Interviewer: The target is a bacterial phosphopantetheine adenylyltransferase, with this sequence: MRRAVCPGSYDPVTNGHLDIIERASKLFDEVVVAVLINKSKKSLFSVEERLEMLREVTEPWPNVRIDAWHGLLVDYCRTNGIGAIVKGLRAVSDFDYELQMAQMNQQLSGVETMFMSTNPQYSFLASSLVKEVATYGGDVSDLVPAKIEQRLRERLAERA

The starting design is a 64-residue minibinder: QATVEDVLEVAQFAEEFRKYWEENGFEVTVQLGTEEEITGQPSKYPPPGYPVAYIVVRKKESSQ

Predicted starting complex, target first:
Amino acid sequence: MRRAVCPGSYDPVTNGHLDIIERASKLFDEVVVAVLINKSKKSLFSVEERLEMLREVTEPWPNVRIDAWHGLLVDYCRTNGIGAIVKGLRAVSDFDYELQMAQMNQQLSGVETMFMSTNPQYSFLASSLVKEVATYGGDVSDLVPAKIEQRLRERLAERA
Amino acid sequence: QATVEDVLEVAQFAEEFRKYWEENGFEVTVQLGTEEEITGQPSKYPPPGYPVAYIVVRKKESSQ
């Protein structure tokens, strides 16, 4: 069984993330979307909220599982029989950092890393940009699924 | 326009970086083409004909 992990914060999940997850689901027998728990990082949504949103938007892909993890990603991969980490790349600056991390992960565990360039439509897209645009009243309907947009609008109105 | 250029820049940079890291015991595989050419899967996103890059990094086996 070829099993991959798509790690990230997913705060919230974007159409750029979903592009990568869907493409991974076609290449691997099982894909785990793993929300990394980082207690020192401020987030717009709780871990449980992000897991719920991910389950909703990945429902069409039956070989996709949603999980959360604390600690080293390579330890998570070893424990769960995951041989590949899949990540999207948006720009060259992201690639330098991600390539260094892939080399470290491979050194420690033998887990390979596959980078996929993002859909050109989403090459600029990050959760932080979605949050910023929505905060200023901008239209994010093309950047996230409708269910995610609704939750984002509700959360931002609560914190206004 | 800029998004296509970003993909090509990533692929070009990865090829240059590949040479460096292969000297250090890593295998970096770079594929540039359409989604269908690389994966054999039809593509809805990115649109057909748009370039994508797939970059795989793994440690070389000592028996290689």

Where do they meet?

Designer: The binder's second strand pairs with the target strand running from Thr113 to Ser117. Its second helix and the following loop lie against the target helix carrying Arg23, Lys26 and Leu27. All structures and effects here come from computer prediction, with nothing measured.

Interviewer: How would you describe the impact of the first step, E35Y, on binding?

Designer: Negative, the model predicts. Glu35, in the binder's second helix, forms a salt bridge with the target's Arg23. Tyrosine has no charge to offer, but the variant's placement is too uncertain to say what the ring does instead.

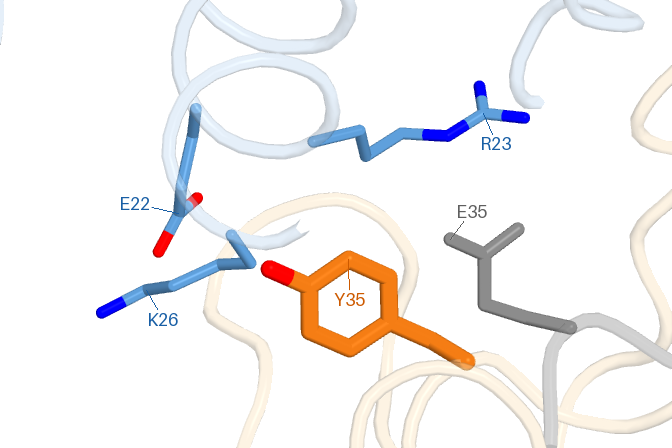
E35Y beside the target's Glu22, Arg23 and Lys26, with the old side chain gray, the new one orange and target residues blue. These views use one predicted model apiece and draw its polar contacts as dashes; the text goes by what most predictions agree on, which may be fewer bonds.

Interviewer: Is the F17R variant a poorer binder than the current lead?

Designer: No, it is predicted to be about equivalent. Phe17, in the binder's first helix, has no consistent hold on the target. Arginine forms a salt bridge with the target's Glu98, perhaps too exposed to water to add much. Phe17 stays.

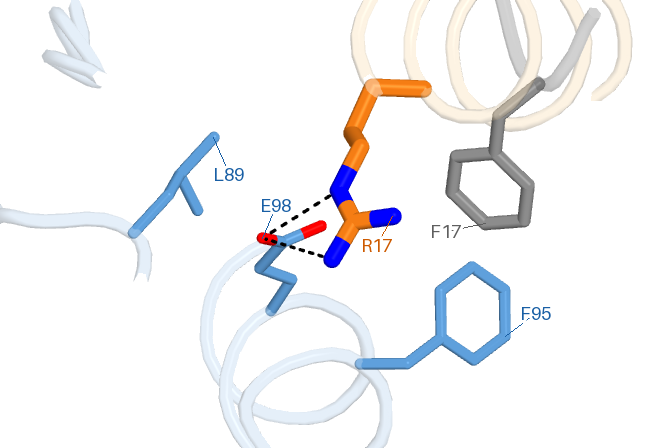
F17R near the target's Leu89, Phe95 and Glu98, with the old binder overlaid on the new pose.

Interviewer: Does W21F gain or lose affinity?

Designer: It gains predicted affinity and becomes the current lead. Trp21, also in the first helix, makes no stable contact, whereas phenylalanine rests against the target's Glu98 and Leu99. The binder's Phe17 and Tyr20 now reach the target's Phe95, and Tyr20 hydrogen-bonds to its Asp96. The smaller ring may let the whole helix settle closer.

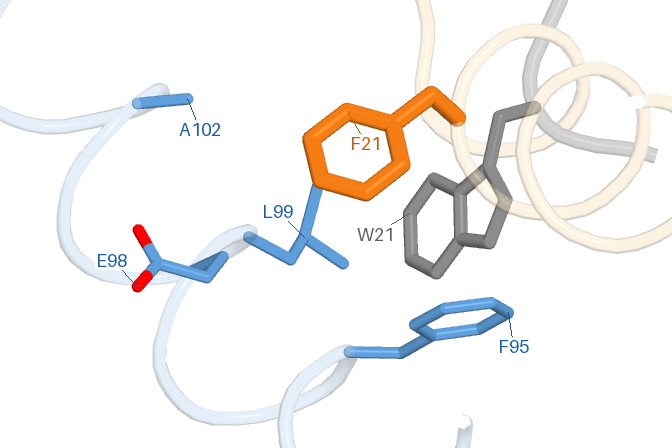
W21F near the target's Phe95, Glu98, Leu99 and Ala102, with the old binder overlaid on the new pose.

Interviewer: Does Q41E enhance binding?

Designer: No, it reduces modelled binding. Gln41, in the binder's loop, only grazes the target's Lys26, and so does glutamate. Opposite charges look attractive, but no salt bridge forms, and the contacts leave the loss unexplained.

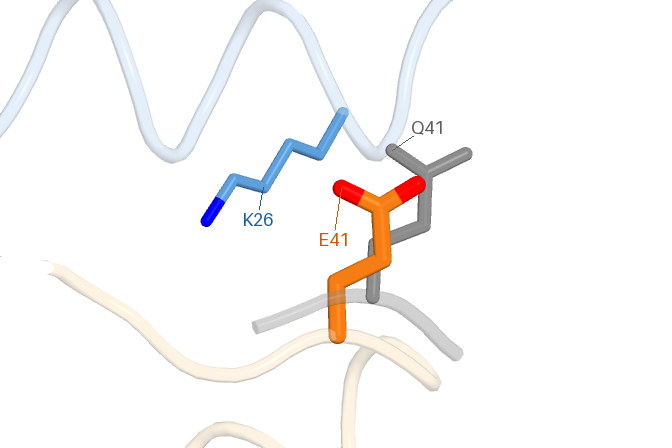
Q41E beside the target's Lys26.

Interviewer: Tell me what K59S does to affinity.

Designer: It lowers it, by prediction. Lys59, on the binder's second strand, leans against the target's Gln106. Serine keeps that contact and makes a hydrogen bond, so the cause is unclear. Lysine's length or charge may matter.

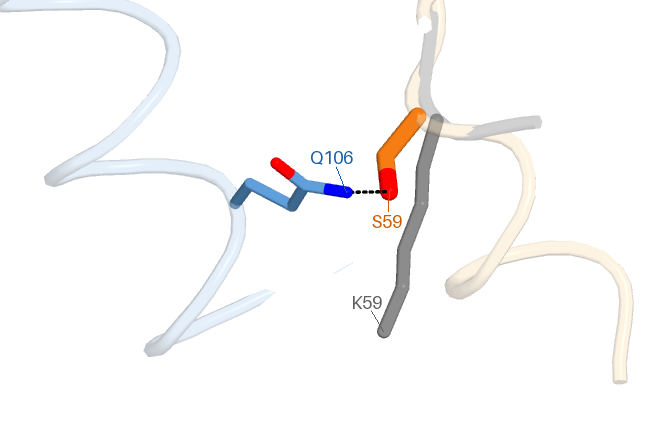
K59S beside the target's Gln106.

Interviewer: What is the impact of Y45H together with Y50E?

Designer: Strongly negative, the model suggests. In the binder's loop, Tyr45 lies against the target's Asp19, Glu22 and Tyr122, and Tyr50 against its Pro120. Histidine only brushes the target's Asp19 and Arg23, and glutamate hardly reaches Pro120. The binder's first helix loses contacts too. Giving up two broad rings probably costs packing, though this step cannot divide the blame.

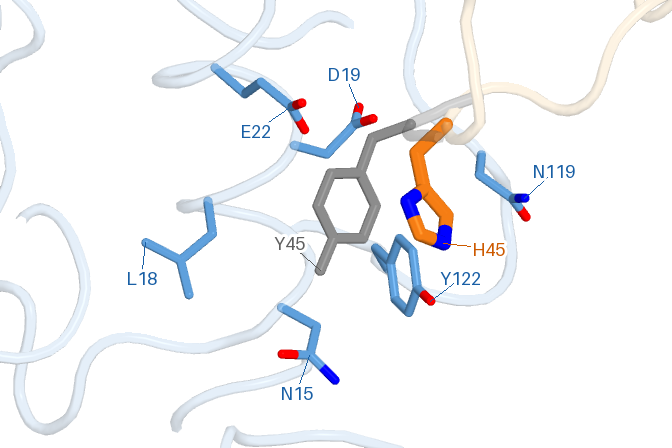
Y45H among the target's Asp19, Glu22, Asn119 and Tyr122.

Interviewer: Is the variant with E35R and P47T a poorer binder?

Designer: Yes, a far poorer one in the prediction. Arg35 forms salt bridges with the target's Asp19 and Glu22, but puts positive charge beside its Arg23, formerly the partner of Glu35. Binder loop position 47 stays peripheral as either proline or threonine, while the binder's Tyr45, Pro46 and Tyr54 each lose a contact. Repulsion is plausible, but so is a loop loosened by losing proline.

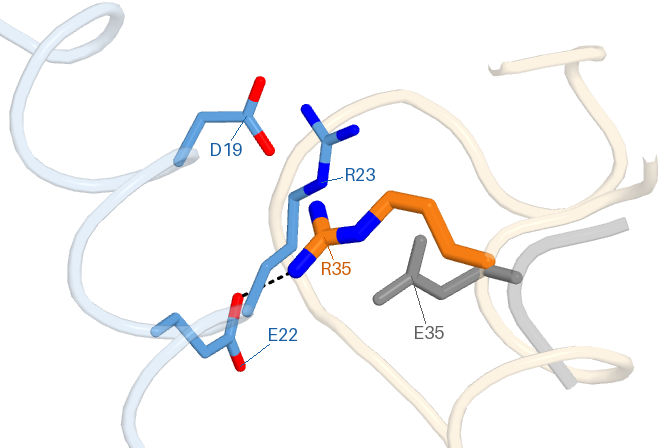
E35R beside the target's Asp19, Glu22 and Arg23.

Interviewer: Does Y20H gain or lose affinity?

Designer: Neither; computed affinity is roughly conserved. Like the binder's Tyr20, histidine contacts the target's Phe95 and Leu99 and hydrogen-bonds to its Asp96. The smaller ring seems to do much the same job, and the current lead is unchanged.

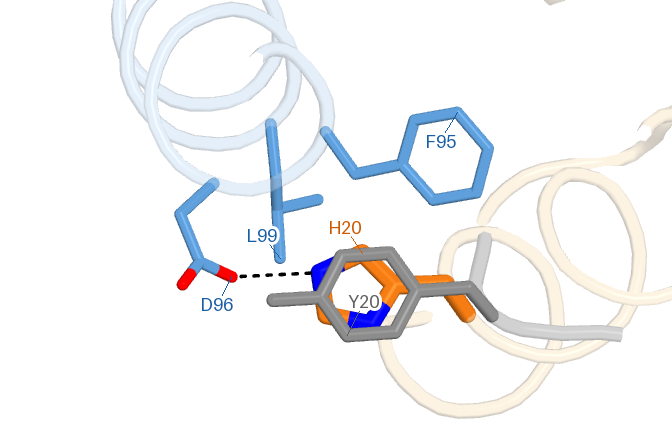
Y20H beside the target's Phe95, Asp96 and Leu99.

Interviewer: Does combining F13M and Y20L enhance binding?

Designer: Yes, it enhances predicted binding, and both first-helix replacements enter the current lead. Phe13 touches the target's Leu89, Ala91, Val92 and Phe95, while methionine keeps only Phe95. Leu20 stays against the target's Phe95 and Leu99 but gives up the Asp96 hydrogen bond. The binder's loop also sheds contacts, so the contacts do not explain the gain. Flexible, nonpolar side chains may suit this greasy patch, but neither replacement can be credited alone.

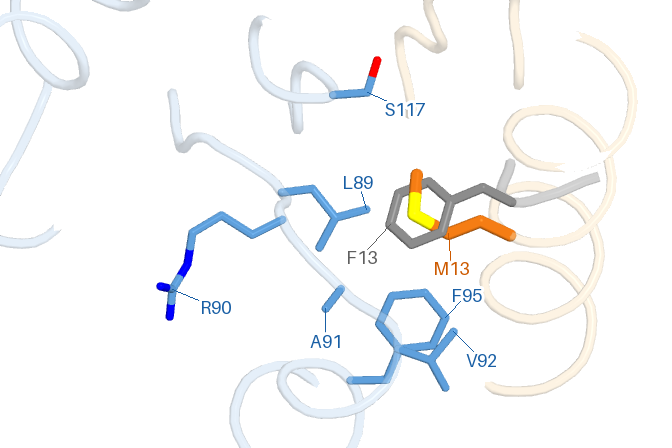
F13M near the target's Leu89, Ala91, Val92 and Phe95.

Interviewer: Tell me what Q41E does to affinity in this background.

Designer: It lowers modelled affinity again. The binder's Gln41 now rests against the target's Lys26, and glutamate only skims it. A carboxylate is costly to pull away from water without a well-placed partner, which could account for both results.

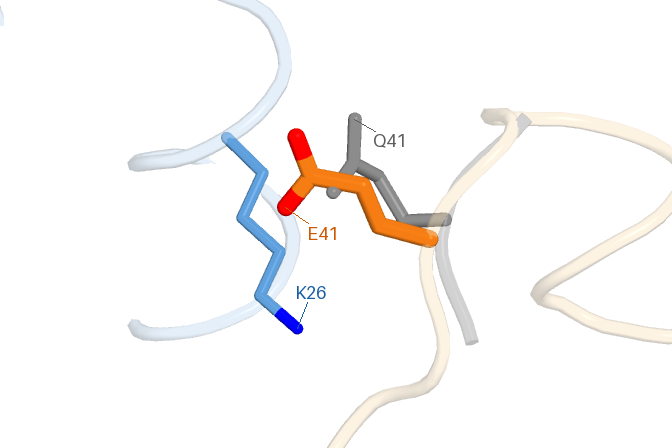
Q41E next to the target's Lys26.

Interviewer: How would you describe the impact of V57L?

Designer: Negligible, as modelled. The binder's Val57 makes a backbone hydrogen bond with the target's Thr113 and touches its Phe115. Leucine keeps both and adds packing against Thr113, while the binder's Lys59 loses a hydrogen bond to the backbone of the target's Gln106. Strand pairing relies on the backbone, which may explain the tolerance. Valine stays.

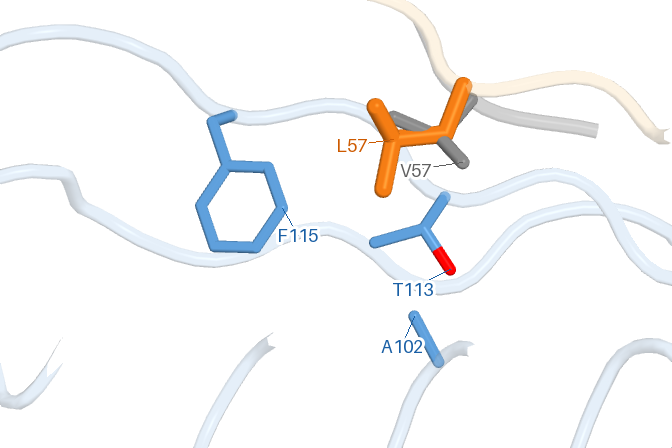
V57L near the target's Ala102, Thr113 and Phe115.

Interviewer: Is E35Y, made on the current lead, a poorer binder?

Designer: Yes, it is expected to be much poorer. Tyrosine lies against the target's Arg23 but cannot replace the salt bridge, and new contacts from the binder's Met13, Ser43 and Tyr45 do not compensate. Every variant lacking Glu35 fares worse, which points to its negative charge.

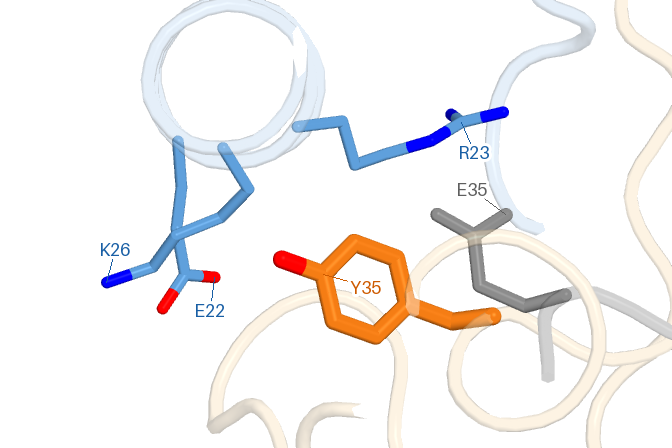
E35Y near the target's Glu22, Arg23 and Lys26.

Interviewer: Does F26M gain or lose affinity?

Designer: It loses affinity in the model. Phe26, on the binder's first strand, covers the target's Leu99, Ala102 and Gln103. Methionine reaches the target's Gln106 but leaves Leu99, and the binder's Met13 comes away from the target's Phe95. A flat ring probably covers this helix surface better than a thin chain.

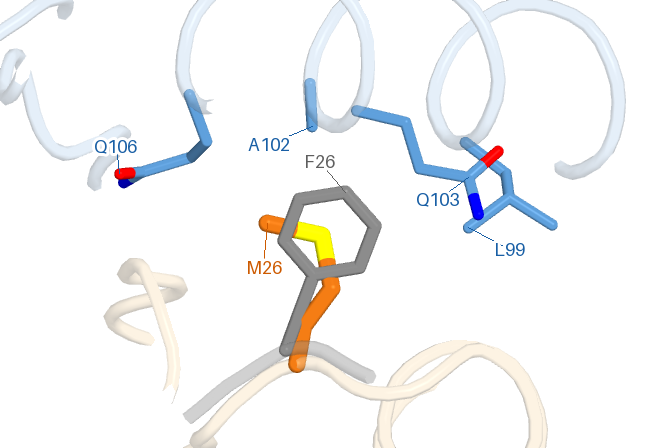
F26M against the target's Leu99, Ala102, Gln103 and Gln106.

Interviewer: Does E16R enhance binding?

Designer: No, predicted binding is essentially unaltered. Glu16, in the binder's first helix, only brushes the target's Val92 and Phe95. Arginine settles against Phe95, but the binder's Met13 loses that same contact and its Lys59 loses a hydrogen bond. It looks like an even trade, and Glu16 stays.

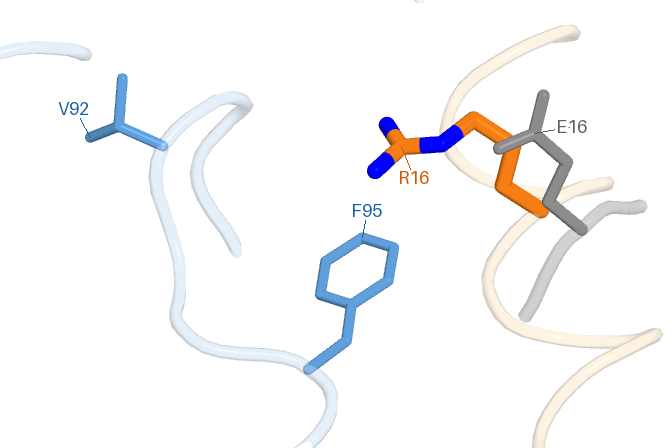
E16R near the target's Val92 and Phe95.

Interviewer: Tell me what P46I does to affinity.

Designer: It raises computed affinity, making this the current lead. In the binder's loop, Pro46 only skims the target's Arg23, Asn119 and Pro120, while isoleucine sits firmly against Arg23 and Asn119. Nearby, the backbone of the binder's Pro42 hydrogen-bonds to the target's Lys26, and the binder's Ser43 bonds to Glu22 and touches Arg23. A branched side chain and a freer backbone may help seat the loop.

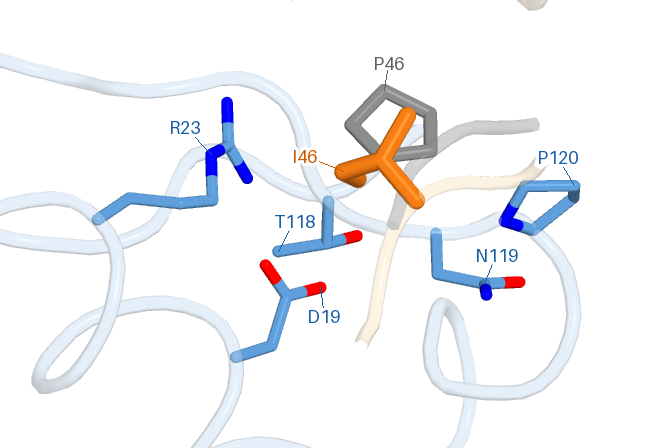
P46I among the target's Arg23, Asn119 and Pro120.

Interviewer: What is the impact of F26V on binding?

Designer: Very negative, by prediction. The binder's Phe26 now spans the target's Leu99, Ala102, Gln103 and Gln106, and valine reaches only Gln103. The binder's Phe17, Leu20 and Phe21 each lose a contact as well. Together with the methionine result, this suggests that the ring also supports the first helix against the target.

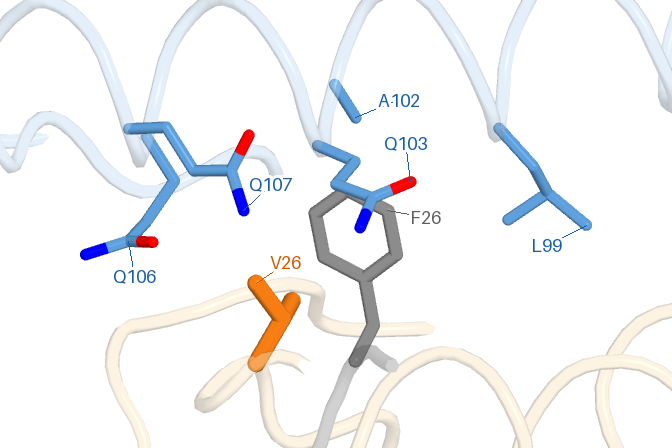
F26V near the target's Leu99, Ala102, Gln103 and Gln106.

Interviewer: Is the Y50K variant a poorer binder?

Designer: Yes, the model rates it poorer. The binder's Tyr50 lies against the target's Pro120, whereas lysine finds no lasting contact. Aromatic faces stack well on proline rings, and neither charged residue tried here preserves that packing.

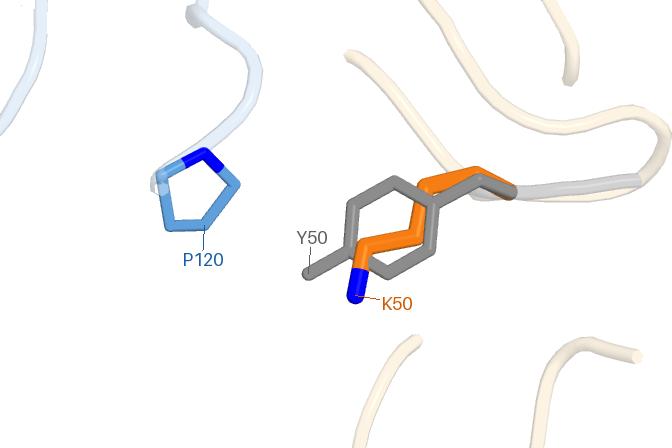
Y50K beside the target's Pro120.

Interviewer: Does Y45R gain or lose affinity?

Designer: It is predicted to lose affinity. The binder's Tyr45 nestles among the target's Asn15, Leu18, Asp19, Glu22, Trp61 and Tyr122. Arginine keeps the backbone hydrogen bond to the target's Asn119 and forms a salt bridge with Glu22, but leaves Asn15, Trp61 and Tyr122. The binder's Ser43 also loses its hold. Filling this pocket seems to matter more than pairing a charge.

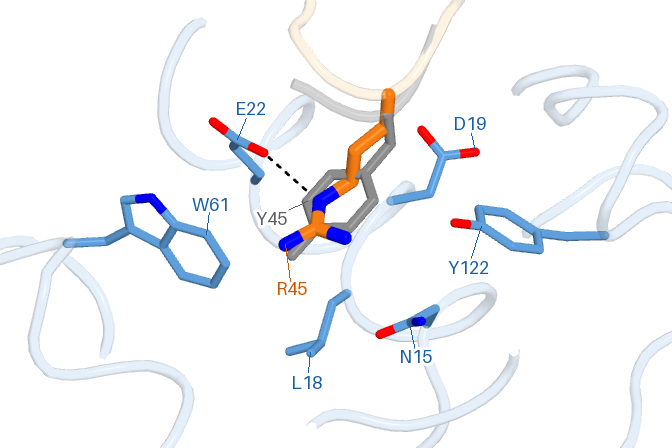
Y45R among the target's Asn15, Leu18, Asp19, Glu22, Trp61 and Tyr122.

Interviewer: Does Y54W enhance binding?

Designer: No, it reduces binding in the prediction. Tyr54, on the binder's second strand, sits against the target's Arg23, Leu27, Met114 and Met116 and hydrogen-bonds to Arg23. Tryptophan keeps the packing but loses that bond, and the binder's Ser43 slips off Arg23. The missing hydroxyl is a likely cause, though extra bulk may contribute.

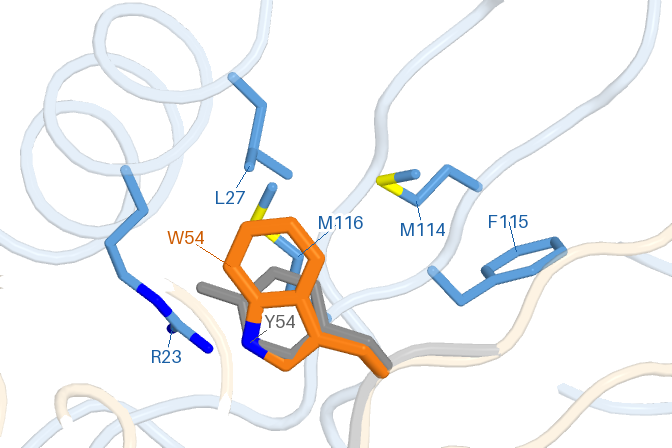
Y54W among the target's Arg23, Leu27, Met114 and Met116.

Interviewer: Which design comes out best overall?

Designer: The one carrying F13M, Y20L, W21F and P46I. Its interface is confidently modelled, and it is predicted to bind far better than the starting design. Its sequence is: QATVEDVLEVAQMAEEFRKLFEENGFEVTVQLGTEEEITGQPSKYIPPGYPVAYIVVRKKESSQ

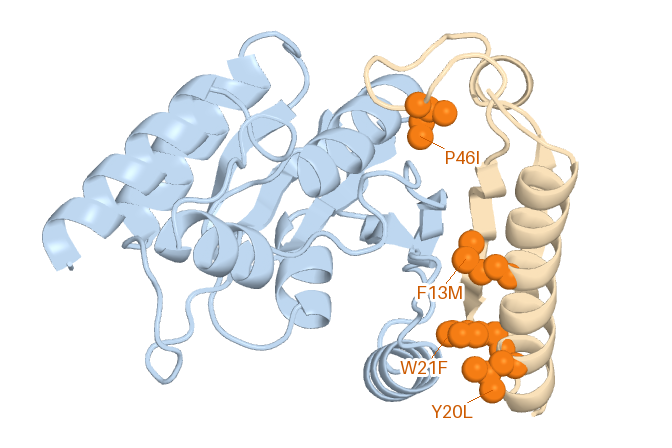
The final complex, with the target pale blue, the binder pale orange and side chains that differ from the start shown as orange spheres.

Interviewer: What does this target want from a binder?

Designer: The predictions favor a paired strand with packing on both sides. The binder's Ala53, Ile55 and Val57 supply backbone hydrogen bonds to the target's Ser117, Phe115 and Thr113. Its Arg58 pairs with the target's Glu112, and lysine is preferred to serine at binder position 59.

On one side, the target surface around Phe95 and Leu99 suits nonpolar side chains: the binder's Met13, Phe17, Leu20 and Phe21, with the ring of Phe26 alongside. On the other, the target's Arg23 suits a negative charge at binder position 35, a tyrosine hydroxyl at 54 and isoleucine at 46. The binder's loop does best with Tyr45 filling the pocket by the target's Trp61 and Tyr122, Tyr50 on the target's Pro120, and neutral Gln41.

The predictions argue against removing the charge of the binder's Glu35, shrinking its Phe26, putting tryptophan at its positions 21 or 54, or trading its loop tyrosines for charged residues. A new salt bridge or hydrogen bond is not enough to expect tighter binding, especially when it costs existing packing.